# Fitting a Minibinder to an ATP-Binding Cassette Domain

This site on an *Alicyclobacillus* ATP-binding cassette domain-containing protein mixes aromatic and aliphatic side chains with charged groups and exposed backbone. A binder must cover the nonpolar surface without stranding the polar groups. All structures and binding effects here are model predictions, and experiments might show otherwise.

Target: MKMTLEVKGLRKSYGNKLAIDDISFTIPEGQVFGLLGLNGAGKSTTIRIILDILTADKGEVLWNGTPARKHPKSTFGYLPEERGLYPNMRVLDELILFGRLQGLSKQDASASANEWIERFEIPHYAKNTVVELSKGNQQKIQFIAAVIHNPKVIILDEPFSGLDPVNTSLFKSVFLDLVKTGATILFSSHQLAHVEELSDAVGIIHQSKMMVQGNLNDLISAQSPQTIRIRADEAAVRSKLTPNTKELLQSDKRTGTLTLPASAVNPNDLLRQLVDAQIDVAQFELVRPTLNDIFLEKVGKSE

Starting binder: MTYKEIVKKAAERRPDSFDKEAAKKSPGKEKNEKVVDLIKEGKIDEAVELMDTFKSPMAFLPGLKSFEIAFEIAEE

Three-letter names denote target residues, while binder residues are spelled out. Each step is compared with the parent sequence, the best design up to that point.

## Step 1

The replacements are proline 62 to glycine and phenylalanine 67 to leucine. The proline has no steady contact, and the phenylalanine meets Tyr86, Leu97 and Phe98. Together they yield a tighter predicted binder, which becomes the parent sequence. Leucine keeps those partners and adds Met89 and Glu94, suggesting a better fit, although glycine may contribute.

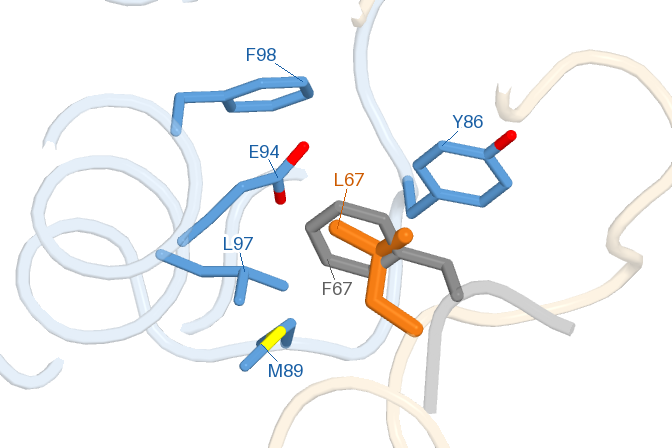
Phenylalanine 67 to leucine near Tyr86, Leu97 and Phe98, with the old side chain gray, the new orange and target residues blue. In every panel, a dashed line is a polar contact in that particular model; the description keeps to bonds found in a majority of the models.

## Step 2

This step changes tyrosine 3 to leucine, alanine 22 to serine, lysine 55 to histidine and leucine 67 to lysine. Tyrosine touches Lys73, lysine hydrogen-bonds to the backbone of Leu51 and Ala68, and leucine covers the Phe98 patch. Predicted affinity declines sharply, and the parent sequence stays. No reliable pose emerges; burying charge at position 67 is one plausible cause.

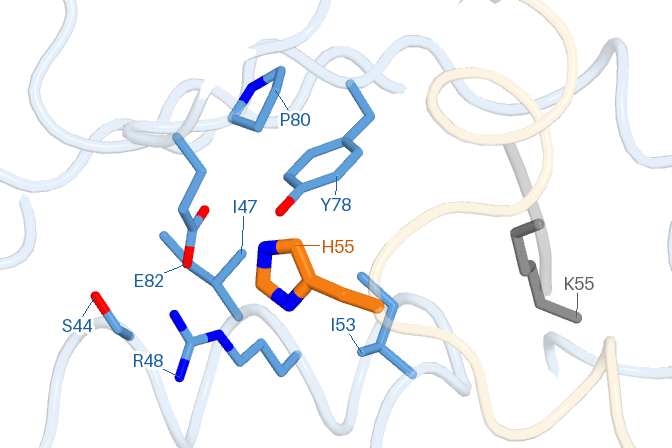
Lysine 55 to histidine, overlaid on the earlier pose, with Arg48, Ile53 and Tyr78.

## Step 3

The binder is altered by phenylalanine 60 to methionine, serine 66 to aspartate, alanine 70 to valine and phenylalanine 71 to lysine. Of these, only phenylalanine 71 makes substantial contact, with Met89 and Asp93. The modelled grip tightens, and all four are carried forward. Lysine keeps both partners and forms a salt bridge with Asp93, while valine rests against Leu97 and Leu101. Either could explain the gain.

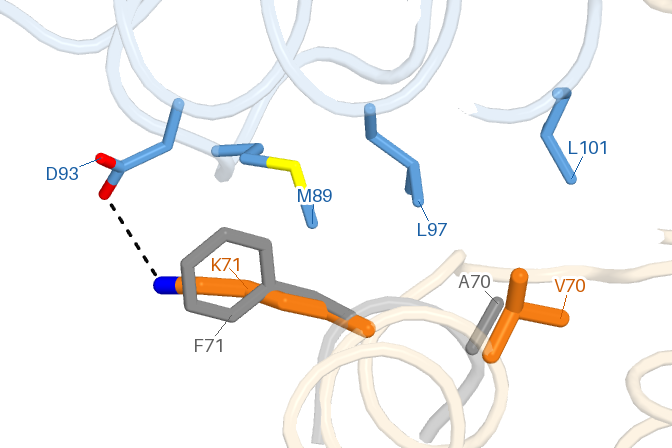
Phenylalanine 71 to lysine and alanine 70 to valine, with Met89, Asp93, Leu97 and Leu101.

## Step 4

Here the replacements are lysine 55 to histidine, methionine 58 to lysine, aspartate 66 to isoleucine and glutamate 75 to lysine. Methionine occupies a pocket that includes Pro80, Gly84, Phe98 and Ala145. The result is a looser predicted binder, which is set aside. Histidine preserves most contacts, but lysine 58 retains only Phe98 and Ala145, probably because charge suits this largely nonpolar pocket poorly.

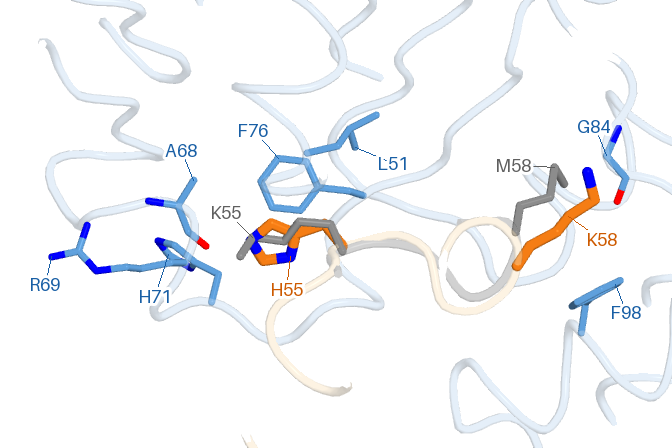
Lysine 55 to histidine and methionine 58 to lysine, with Leu51, Arg69 and Phe98.

## Step 5

This variant combines tyrosine 3 to phenylalanine, isoleucine 6 to leucine, proline 57 to glutamate and glutamate 75 to arginine. Tyrosine meets Lys73 and Leu101, and proline meets Phe98, Leu101 and Gln102. Computed affinity falls far below that of the parent sequence, which stands. Glutamate puts a charge beside Leu101, and lysine 71 loses its salt bridge; both may be costly.

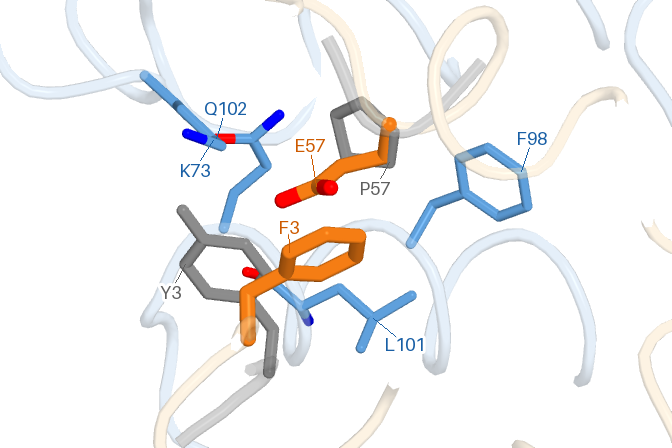
Proline 57 to glutamate and tyrosine 3 to phenylalanine, with Lys73, Leu101 and Gln102.

## Step 6

The binder receives glutamate 30 to aspartate and threonine 53 to isoleucine. Glutamate grazes Tyr14 and Leu54, and threonine grazes Asp52 and Lys73. Its predicted grip loosens greatly, so neither is kept. Both positions remain peripheral, and small contact losses elsewhere do not explain so large a drop.

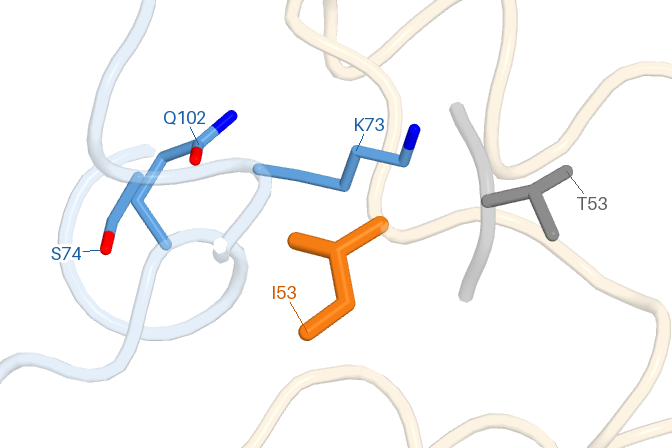
Threonine 53 to isoleucine near Lys73, Ser74 and Gln102, with the old binder overlaid on the new pose.

## Step 7

The replacements are tyrosine 3 to phenylalanine, isoleucine 6 to alanine, leucine 67 to isoleucine and alanine 74 to isoleucine. Leucine spans the Phe98 patch, and the alanine backbone hydrogen-bonds to Arg100. They yield a looser predicted binder and are dropped. Isoleucine 67 loses Glu94 and Phe98, perhaps because it branches closer to the backbone. Isoleucine 74 gains nonpolar contacts but loses the hydrogen bond.

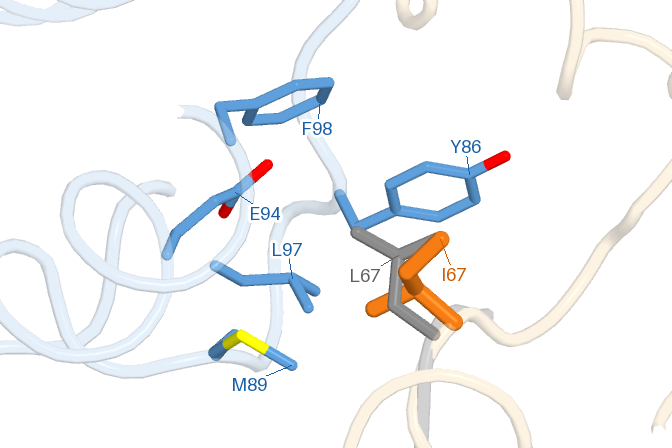
Leucine 67 to isoleucine, with Tyr86, Glu94, Leu97 and Phe98.

## Step 8

This step changes serine 56 to glycine, leucine 67 to methionine, lysine 71 to phenylalanine and alanine 74 to valine. The old residues engage Tyr78, Phe98, Asp93 and Arg100, respectively. Expected affinity declines steeply, leaving the parent sequence in place. The pose is uncertain. Phenylalanine cannot form the salt bridge, but earlier designs dock with it, so other replacements probably contribute.

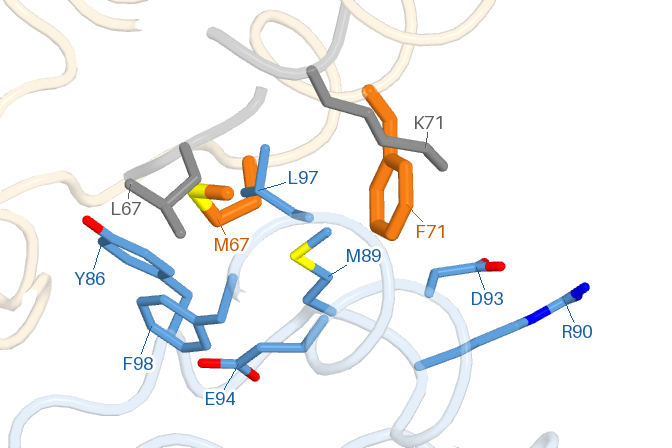
Leucine 67 to methionine and lysine 71 to phenylalanine, with Met89, Asp93 and Phe98.

## Step 9

The binder is altered by lysine 25 to isoleucine and lysine 65 to glutamate, where the lysines brush Glu82 and Tyr86, respectively. Its modelled grip is about unchanged, and the parent sequence is retained. The new side chains are equally marginal, which may explain why even a charge reversal is tolerated.

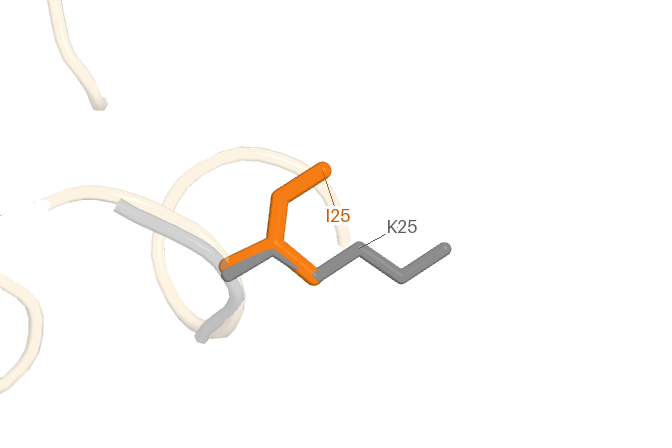
Lysine 25 to isoleucine, with no target residue close enough to draw.

## Step 10

The replacements are proline 57 to histidine, beside Leu101 and Gln102, and methionine 58 to isoleucine, in the pocket at Phe98. They yield a tighter predicted binder, the new parent sequence. Histidine hydrogen-bonds to Gln102 and the Leu101 backbone, which a proline side chain cannot do. Isoleucine keeps Pro80, Gly84, Phe98 and Ala145. The new bonds plausibly help, though neither replacement is tested alone.

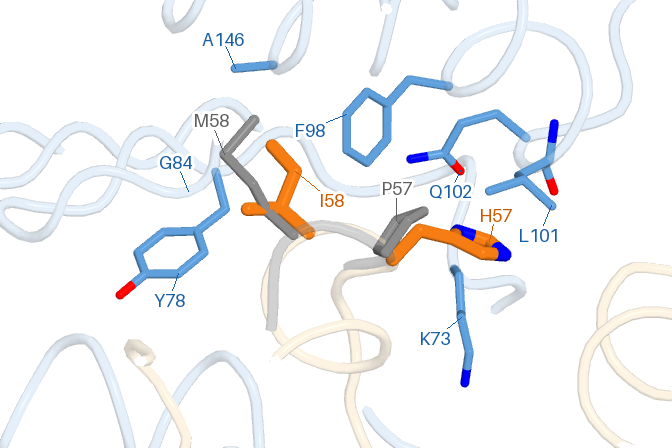
Methionine 58 to isoleucine and proline 57 to histidine, with Phe98, Leu101 and Gln102.

## Step 11

This variant combines lysine 55 to glutamine, isoleucine 58 to glutamate, leucine 61 to methionine and leucine 67 to proline. Lysine bonds to the backbone of Leu51, Arg69 and His71, and the other three all touch Phe98. Predicted affinity drops sharply, and the variant is discarded. It has no dependable pose, possibly because charge enters the pocket while proline constrains a contact loop.

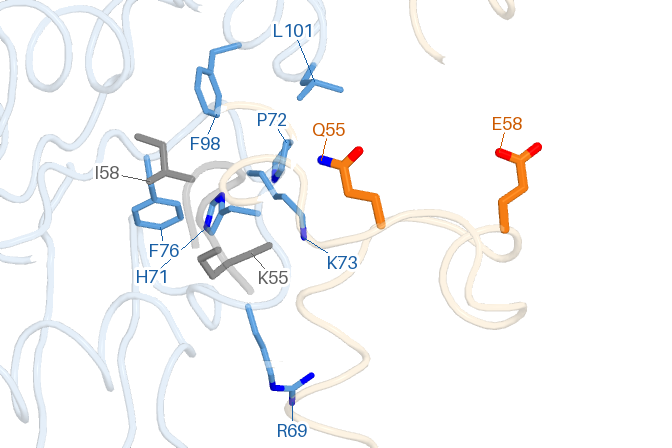
Lysine 55 to glutamine and isoleucine 58 to glutamate, overlaid on the earlier pose, with Arg69, His71 and Phe98.

## Step 12

The binder receives proline 27 to aspartate, phenylalanine 54 to tryptophan, leucine 67 to tyrosine and lysine 71 to aspartate. The old residues' partners include Glu82, Ile53, Phe98 and Asp93, respectively. Its computed grip is much weakened, so the parent sequence stays. The model cannot place it reliably; both aspartates would face acidic residues and may be repelled.

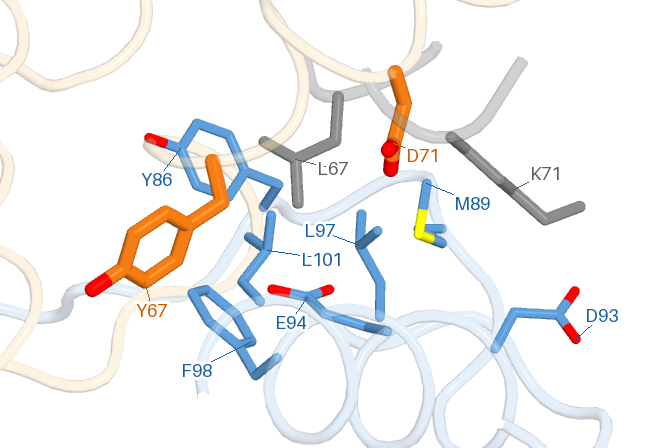
Leucine 67 to tyrosine and lysine 71 to aspartate, overlaid on the earlier pose, with Asp93, Glu94 and Phe98.

## Step 13

The replacements are serine 26 to histidine, glycine 28 to glutamine, phenylalanine 54 to tyrosine and isoleucine 58 to methionine. Serine skims Glu82, glycine and phenylalanine adjoin Ile53, and isoleucine sits in the pocket. They yield a far looser predicted binder and are rejected. No trustworthy pose results. Methionine 58 is accommodated in earlier designs, so crowding by the other three is more likely.

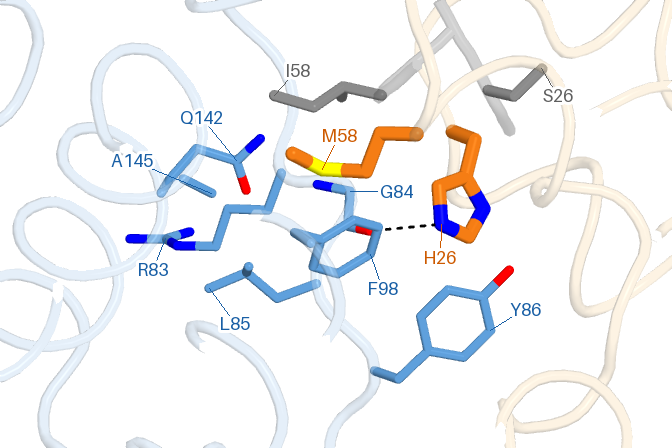
Isoleucine 58 to methionine and serine 26 to histidine, with Gly84, Phe98 and Ala145.

## Step 14

This step changes isoleucine 58 to alanine, in the pocket, and valine 70 to lysine, against Leu97 and Leu101. Modelled affinity declines greatly, and neither is kept. The binder has no well-defined placement. Alanine presumably leaves a cavity, while lysine brings charge to a nonpolar surface.

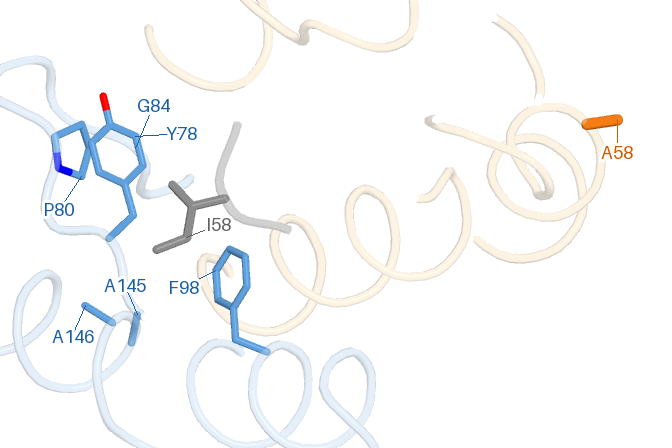
Isoleucine 58 to alanine, overlaid on the earlier pose, with Pro80, Phe98 and Ala145.

## Step 15

The binder is altered by aspartate 52 to glutamine and leucine 67 to glycine. Aspartate forms a salt bridge with Lys73, and leucine covers Leu97 and Phe98. The predicted grip loosens drastically, and the parent sequence stands. The pose shifts, with glutamine now at Arg100 and Leu101 and glycine lacking steady contact. Two anchors are probably lost together.

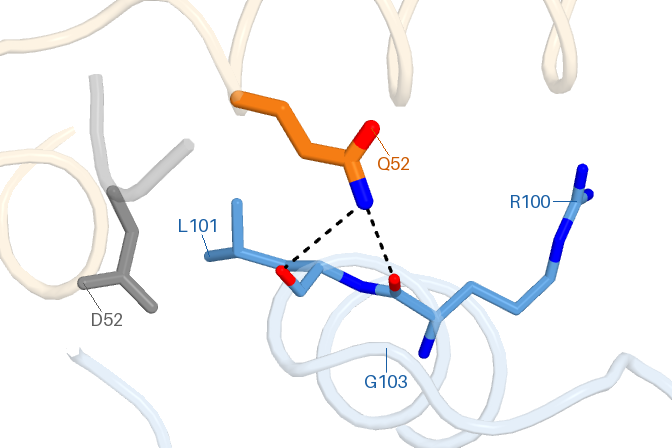
Aspartate 52 to glutamine near Arg100 and Leu101, with the old binder overlaid on the new pose.

## Step 16

The replacements are lysine 25 to alanine, lysine 31 to arginine, alanine 74 to leucine and glutamate 75 to alanine. Lysine 31 pairs with Asp52, alanine bonds to Arg100, and the others are peripheral. They yield a much looser predicted binder and are not adopted. Arginine adds a hydrogen bond to Thr55 and leucine reaches Leu97, but leucine 61 loses its backbone bond to Tyr86. These contacts do not readily explain the decline.

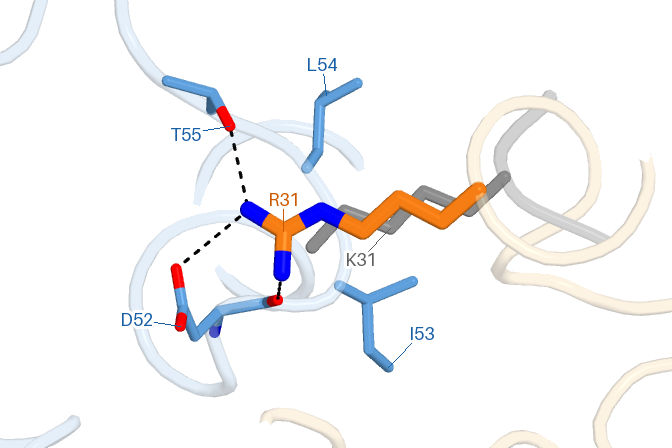
Lysine 31 to arginine, with Asp52, Ile53 and Thr55.

## What the target wants

The best design comes from step 10, incorporates steps 1 and 3, and is predicted to bind far better than the starting binder.

Final binder: MTYKEIVKKAAERRPDSFDKEAAKKSPGKEKNEKVVDLIKEGKIDEAVELMDTFKSHIAMLGGLKDLEIVKEIAEE

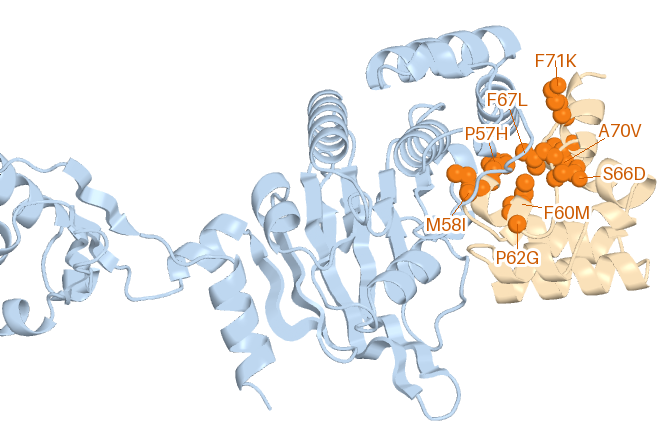
The final complex, with the target pale blue, the binder pale orange and side chains that differ from the start as orange spheres.

The predictions favor a nonpolar center built around Leu97, Phe98 and Leu101, with isoleucine at binder position 58, leucine at 61 and 67, and valine at 70. Around it, they favor complementary polar groups: histidine 57 for Gln102 and the Leu101 backbone, lysine 71 for Asp93, aspartate 52 for Lys73, lysine 31 for Asp52, and lysine 55 for the backbone at Arg69 and His71.

They disfavor charge at positions 58, 67 and 70, very small residues at 58 and 67, and acids facing Asp93 or Glu82. Because every step combines replacements, these preferences remain inferences, and added contacts alone do not ensure tighter predicted binding.